# A minibinder against a Bradymonadales four-Cys motif protein

The target was the metallo-mystery pair system four-Cys motif protein from Bradymonadales, or possibly one domain of it.

Target sequence: MPLNTSPLTRTLLLPTLLLLIAGCGSAEDDATTQPLTLNFAAQVGQEAFACGQTYEGLGSTQTTFEPFDFRVFISEIELRDDGGQWQPLNLDQDGIWQHQNLALLDFEDATGRCQNGSAETRDIVTGTLPEGTYDALRFTIGVPFELNHIDAATAPSPLNTTAMFWSWLGGYKFMRIEGATTGLDTGWQFHLGSTGCEPAEGGGATSCANPNRARVELSDVDFDADTLIFDLAELVAGANLDQHQESTPSGCMSGPTDSDCQPFFSALNLPHSEQSPEPRQVVRIQAR

Its site consisted mostly of loops, which presented aromatic Phe165, Trp166 and Trp168 and a stretch around Met253. Lys173 and helical Arg176 supplied positive charges.

The starting minibinder, of 84 residues: MVIPFKDDYELMMAYDYDEIDGLLVFEVSPDNVKITKNNGEVYLVPLERGDFIDEDGNEPDAKYWLRFEDEELFELAKEIIKKY

Here is the predicted structure of the unmutated complex.
Amino acid sequence: MPLNTSPLTRTLLLPTLLLLIAGCGSAEDDATTQPLTLNFAAQVGQEAFACGQTYEGLGSTQTTFEPFDFRVFISEIELRDDGGQWQPLNLDQDGIWQHQNLALLDFEDATGRCQNGSAETRDIVTGTLPEGTYDALRFTIGVPFELNHIDAATAPSPLNTTAMFWSWLGGYKFMRIEGATTGLDTGWQFHLGSTGCEPAEGGGATSCANPNRARVELSDVDFDADTLIFDLAELVAGANLDQHQESTPSGCMSGPTDSDCQPFFSALNLPHSEQSPEPRQVVRIQAR
Amino acid sequence: MVIPFKDDYELMMAYDYDEIDGLLVFEVSPDNVKITKNNGEVYLVPLERGDFIDEDGNEPDAKYWLRFEDEELFELAKEIIKKY
């Protein structure tokens, strides 16, 4: 009598396949995280940025520069792991400098000629990400669209920083860098922000024709040893800082038809005036 | 009493937040500009948009304009407009 062995032996092999599925859940566990601190600084070439200093040799006219301000919003910070995957830095929600994926960097301390500034400074970003090894960094210079067109008077910190605010419709200054030059002693400015915005019913904007958010990507970063430098001399290297076109702001307020903006947008890898950008190392790695 | 602007960028340039800090703060909404003085006084100035024809029948190249009812506020706003 041939005993048909039941197909139950094949059904028991299916539980082995289910064990393989359970292993996939362990690979997606982000409960194991590590803290990370990103260290930033502002420089003017090789010199540290500070209020009350005078810098020489800037721009195409080799002008002097006396700072009034240097503040930057950055967002969407990601690090590349050794598997080549970009991991978001989950920012610490400190109620002061960091909100959601946005951070404010403040390199001015309201001393010297930085009279519209604040005494508090911020040159770090803190957060967490999965445990691992990381060698690259990317981020946006800018405020995300969904945060950019809110009421600054009631916004959470740092979006309540009115000095970084243009208007409800135009949004925030993503970068605010100001100072006096030899030719523009009353002030020169670089204000990066979105333009060509359309109002929405009930507040906010529906779109901006010119978002003006700059992307930064840096490779071969040693996060234990490196500082990330915002270098004013690189930003302004192609520009005349001593004069501006008639009927335009001194410097650049992101005007879409203001040709005075073109060198700064080019340096940041942003389109302007139908010219292809020739980017510079406005943000660079420097070993501590 | 009106102050015309070509676009949203000219409105921002005329009343850049920091250039009038200490006197006036400008906030643009769909229907008005809210002016908050440093003493806490708040004024809502109607913001109108579309094609503009001035009192002389001229069509300046303007898409936005502020309409004032208060002459003192109008003269102050005109005085602090940035000229480039």

All structures and effects on binding were computed predictions rather than measurements. Each round made substitutions in the best design so far and was judged against it.

## Helix 1 and the strands

Round 1, M12Q+V28F, likely loosened binding. Binder Met12 in helix 1 had rested against target Trp166, and Val28 in strand 2 against target Ser167. Polar glutamine may have suited the tryptophan poorly, or phenylalanine may have crowded the loop. The variant could not be placed reliably, leaving its contacts unknown, and was dropped.

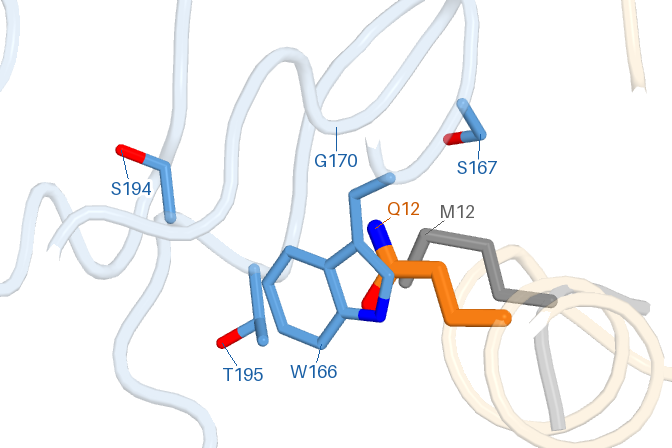
M12Q near target Trp166, with the old side chain gray, the new orange and target residues blue. Dashes in these pictures mark polar contacts in a single prediction; the description keeps to bonds found in a majority of the models.

Round 2 examined D16T+D18E+F26Y and gave a predicted loss. In binder helix 1, Asp16 and Asp18 had formed salt bridges with target Lys173 and Arg176, respectively; Phe26 in strand 2 had grazed target Trp166. Threonine removed a charge, a plausible cost, though no dependable structure confirmed it.

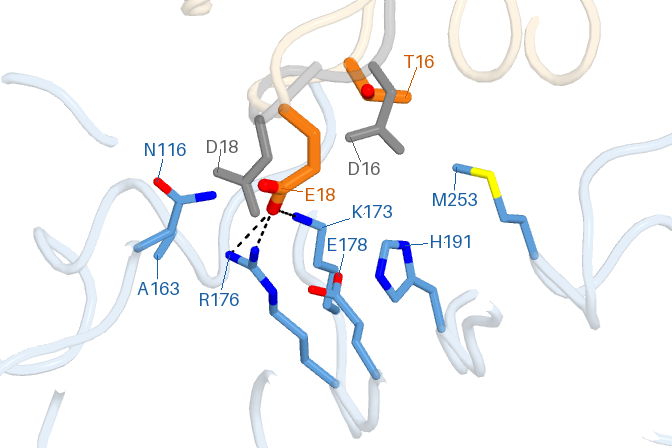
D16T+D18E near target Lys173 and Arg176.

In round 3, Y9T+R49K was predicted to be detrimental. Binder Tyr9 in helix 1 had lain against target Thr195 and Gly255 and hydrogen-bonded to the backbone of Met253 and Gly255. Binder Arg49 in strand 4 had met target Pro199. Lysine preserved the charge, but threonine perhaps lacked the ring's reach.

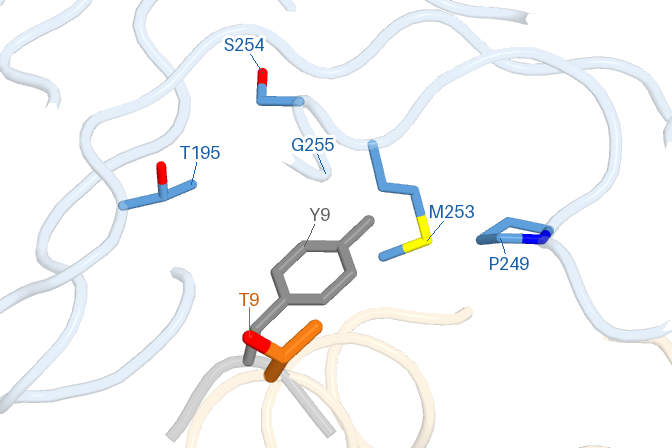
Y9T near target Thr195, Met253 and Gly255.

Round 4, D8L+F26N, seemed unfavorable in the prediction. Binder Asp8 in helix 1 had touched target Leu169 and hydrogen-bonded to the backbone of Cys197. A leucine side chain cannot make that bond, although losing the binder's Phe26 ring could also have mattered.

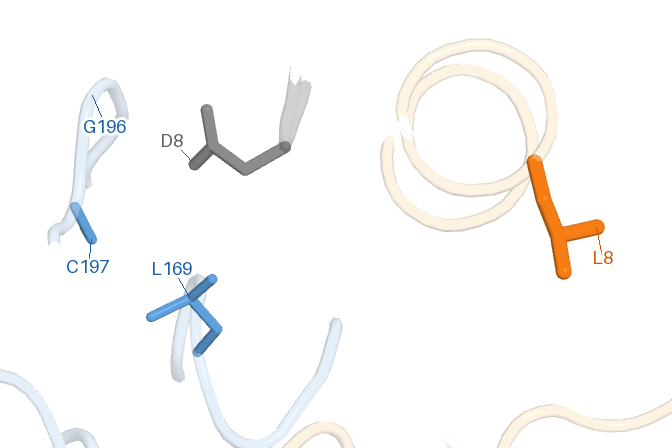
D8L, overlaid on the earlier pose, near target Leu169 and Cys197.

Round 5, D18A+Y64L, likely weakened binding. Alanine removed the charge facing target Arg176, while binder Tyr64 in strand 5 had only brushed target Pro199. Without a trustworthy pose, the cause remained unclear.

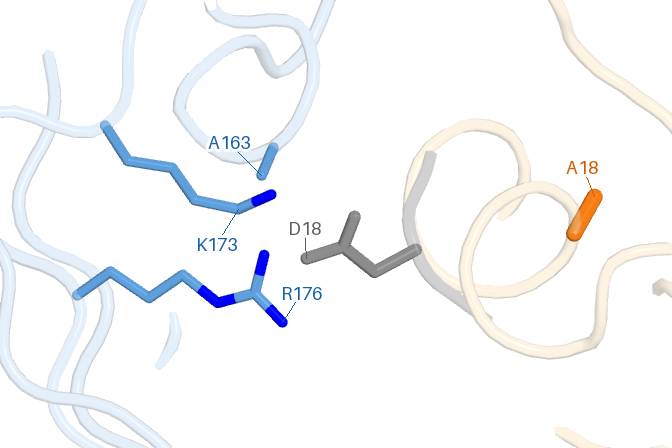
D18A, overlaid on the earlier pose, near target Arg176.

Round 6 examined M12Y+Y17W+R49Q, with a computed loss. Binder Met12, Tyr17 and Arg49 had contacted target Trp166, Thr162 and Pro199, respectively. Two bulkier side chains on helix 1 may have been hard to accommodate.

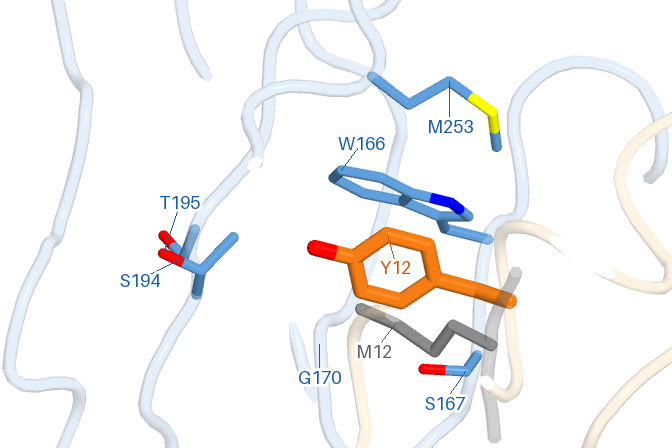
M12Y near target Trp166 and Gly170.

In round 7, Y9F+Y17S was detrimental to modelled binding. Phenylalanine kept the ring that had faced target Gly255 but lacked its hydroxyl, while serine removed the ring beside target Thr162. Either could have been responsible.

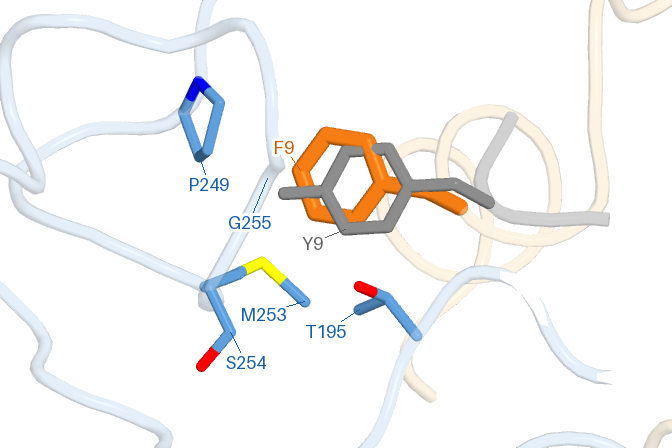
Y9F near target Thr195, Met253 and Gly255.

## Around the target's aromatic loop

Round 8, D18G+P30L+R49H, appeared unfavorable to predicted binding, so the starting design still stood. Binder Pro30, in a loop, had leaned on target Trp168, and the other two positions had engaged target Arg176 and Pro199. Removing proline and putting glycine in a helix may both have made the binder too flexible.

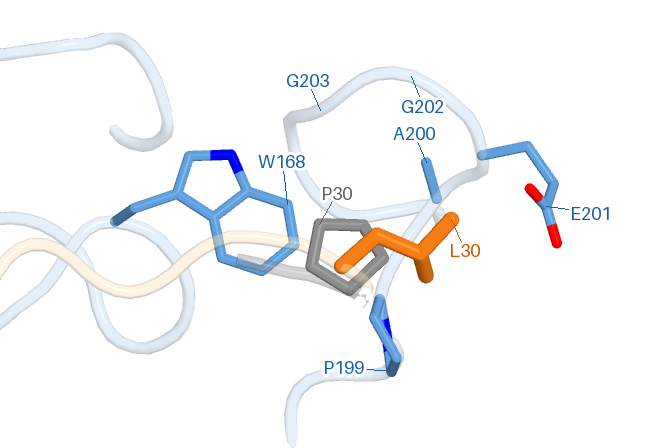
P30L, overlaid on the earlier pose, near target Trp168.

Round 9, Y9F+E27V, likely tightened binding and was carried forward. Binder Glu27 in strand 2 had sat near target Asp151, another negative charge; Val27 instead nestled against target Phe165. Binder Phe9 gave up tyrosine's hydrogen bonds but lay against target Met253 and Gly255.

Elsewhere, binder Met12 reached target Met253, and target Trp168 gained a contact with binder Leu47 and a backbone hydrogen bond with binder Val28. Relief of charge repulsion was a plausible explanation, but neither substitution was tested alone.

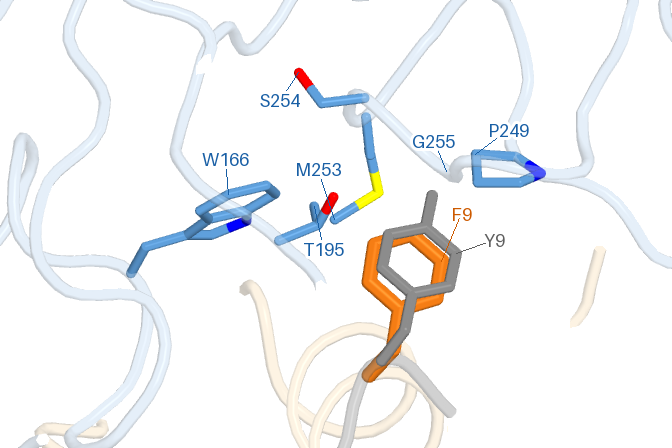
Y9F near target Trp166, Met253 and Gly255.

Round 10 examined F9Y+V27Q+P46K and returned a predicted loss against the new best design. It restored a hydroxyl at the position facing target Met253 and Gly255, and replaced the valine beside target Phe165 with a polar residue. Binder Pro46 in strand 4 had made no lasting contact. These contacts did not single out a cause.

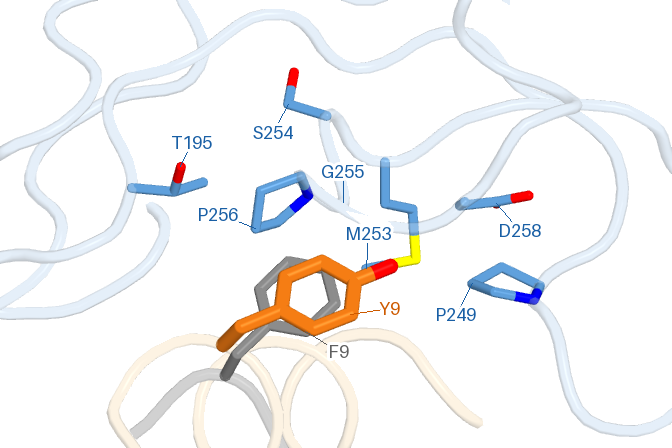
F9Y near target Met253, Gly255 and Pro256.

In round 11, I20M+V27Q was predicted to be strongly detrimental. Binder Ile20 in helix 1 had lacked a consistent partner, whereas Val27 had met target Phe165. That nonpolar contact may have been lost without compensation in this combination.

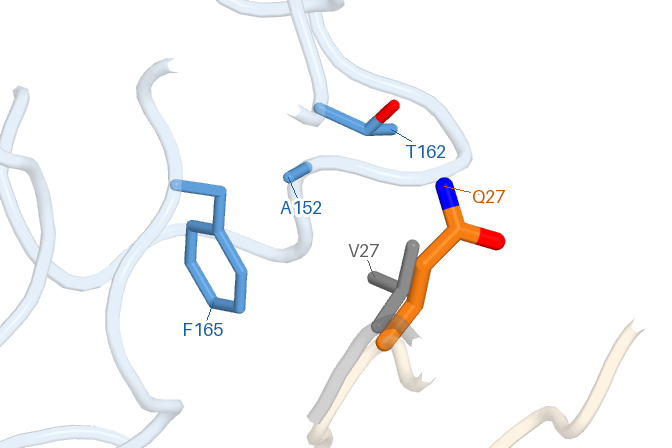
V27Q, overlaid on the earlier pose, near target Phe165.

## The binder's terminus, helix 1 and strand 2

Round 12, V25N+Y64F+Y84R, seemed highly unfavorable in the prediction, leaving the round 9 design in place. Binder Val25 in strand 2 and Tyr64 had only skimmed the target, but terminal Tyr84 had lain along target Ser247, Thr248, Pro249 and Met253. Charged arginine may have suited that uncharged patch poorly.

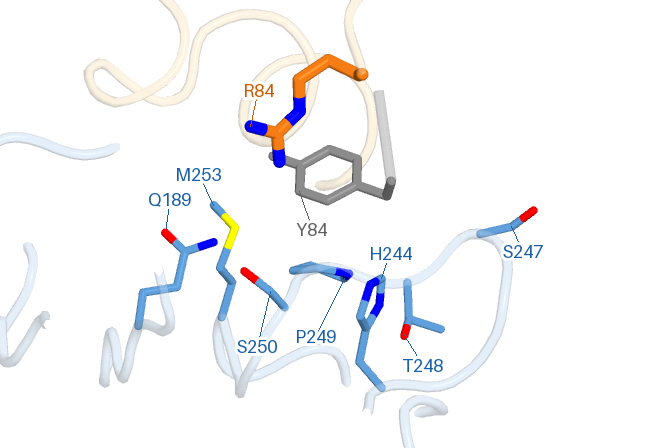
Y84R, overlaid on the earlier pose, near target Thr248, Pro249 and Met253.

Round 13, D18F+V27Q+P46K, likely made binding much tighter and became the best design so far. The binder shifted on the target. Its Asp18 had touched target Asn116 and paired with Arg176, but had also sat near the target's negative Glu178. Neither new Phe18 nor Lys46 held a persistent contact. Binder Gln27 exchanged valine's contact with target Phe165 for packing against Trp168 and a hydrogen bond to its backbone.

Binder Phe9 gained target Pro256, binder Tyr15 met target Ser167, and the backbone of binder Met12 hydrogen-bonded to target Trp166. Meanwhile, Met12 left target Met253, and binder Val28 lost its hold on target Trp168.

V27Q had appeared in two losing variants, once with P46K, so its value probably depended on its companions. Replacing Asp18 may have allowed a pose that suited glutamine, but no variant isolated that effect.

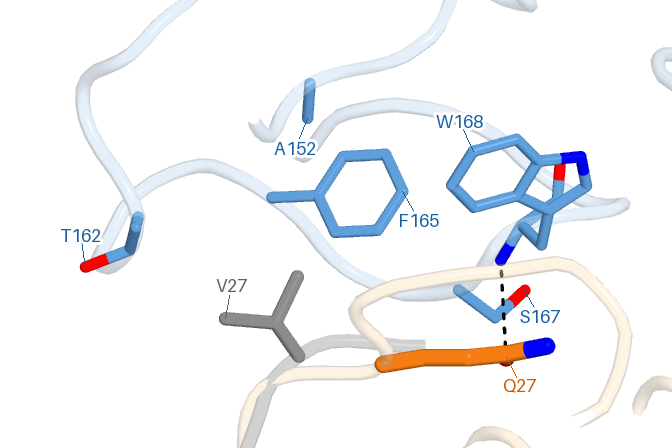
V27Q near target Phe165 and Trp168.

Round 14 examined F9N+D16F+S29W, with a large predicted loss. Binder Phe9 had fitted against target Thr195 and Met253 through Pro256. Binder Asp16 had paired with target Lys173 and hydrogen-bonded to Trp166 and His191, while binder Ser29 in strand 2 had scarcely reached target Trp168. Losing both the ring's packing and the polar network probably hurt.

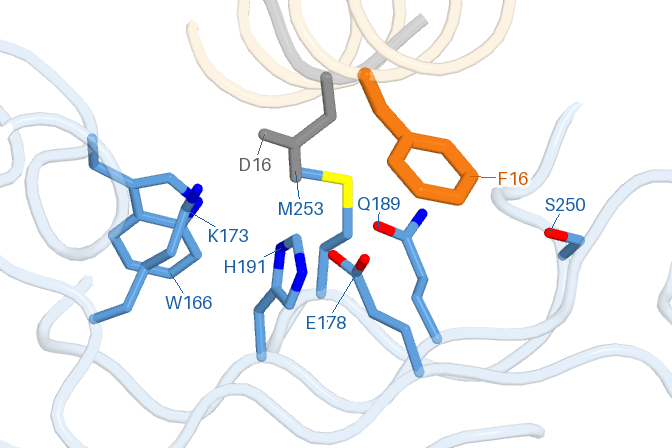
D16F near target Trp166, Lys173 and His191.

In round 15, L24Y+Q27V was strongly detrimental to computed binding. Binder Leu24 in strand 2 had lacked a regular partner, while Gln27 had bonded to the backbone of target Trp168. Valine's side chain cannot hydrogen-bond and may have suited only the earlier pose, though the added tyrosine could also have interfered.

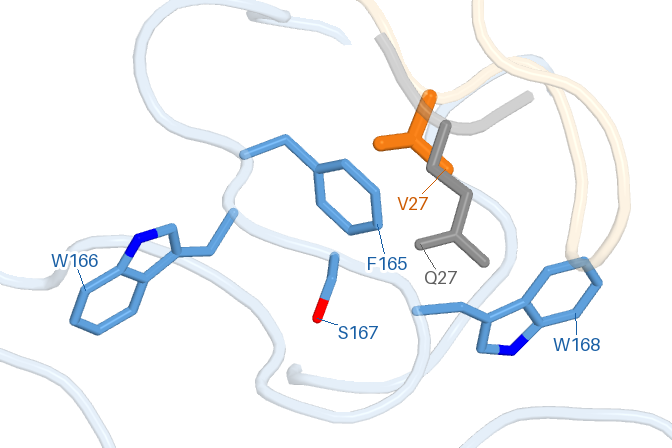
Q27V near target Phe165 and Trp168.

Round 16, D16N+P30I, appeared very unfavorable to predicted binding and was dropped. Asparagine kept aspartate's size but lacked the charge that had paired with target Lys173, and isoleucine replaced the rigid proline beside target Trp168. Either change might explain the loss.

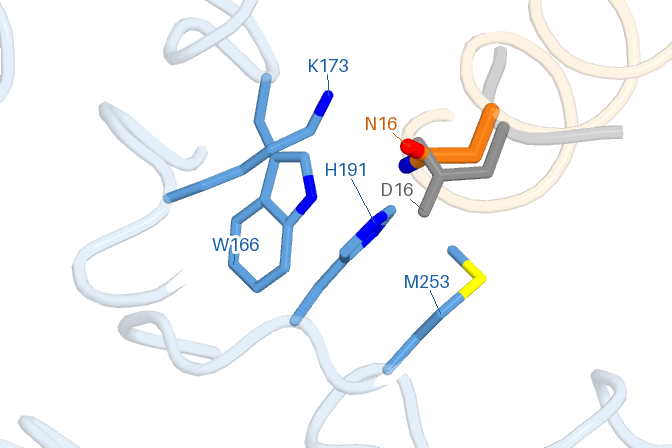
D16N near target Trp166, Lys173 and His191.

## The whole interface

The overall best design came from round 13 and carried Y9F+D18F+E27Q+P46K relative to the start. Its predicted binding was far better, and its interface was modelled with confidence.

Final sequence: MVIPFKDDFELMMAYDYFEIDGLLVFQVSPDNVKITKNNGEVYLVKLERGDFIDEDGNEPDAKYWLRFEDEELFELAKEIIKKY

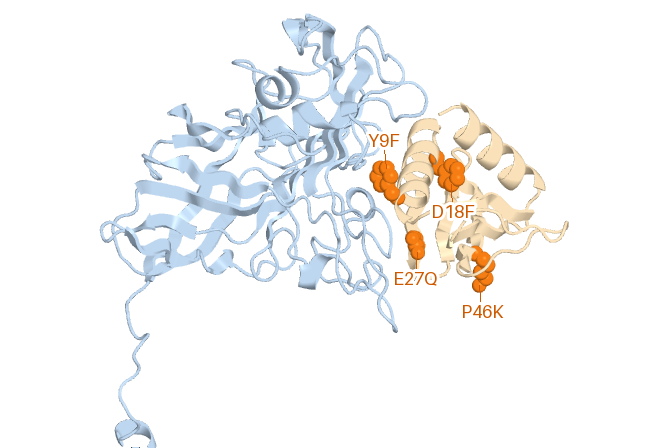
The final complex, with the target pale blue, the binder pale orange and side chains differing from the start as orange spheres.

Because substitutions always came in groups and no losing variant gave a reliable pose, individual preferences remained inferences. On binder helix 1, the predictions favored a phenyl ring at position 9 against the target's Met253 loop, flexible nonpolar methionines at 12 and 13 against target Trp166 and Pro249, and aspartate at 16 among target Trp166, Lys173 and His191. Binder Tyr17 covered target Pro249 and Met253. Binder Glu19 paired with target Arg176, and position 18 needed no acid in this pose.

Along strand 2 and the following loop, they favored aromatic Phe26 against target Ala152, Ala153, Thr162 and Phe165, with the binder's hydrogen-bonding Gln27 and rigid Pro30 against target Trp168. They argued against small polar residues at binder position 9, removing the charge at 16, replacing the proline at 30, and placing an acid at 27 near target Asp151.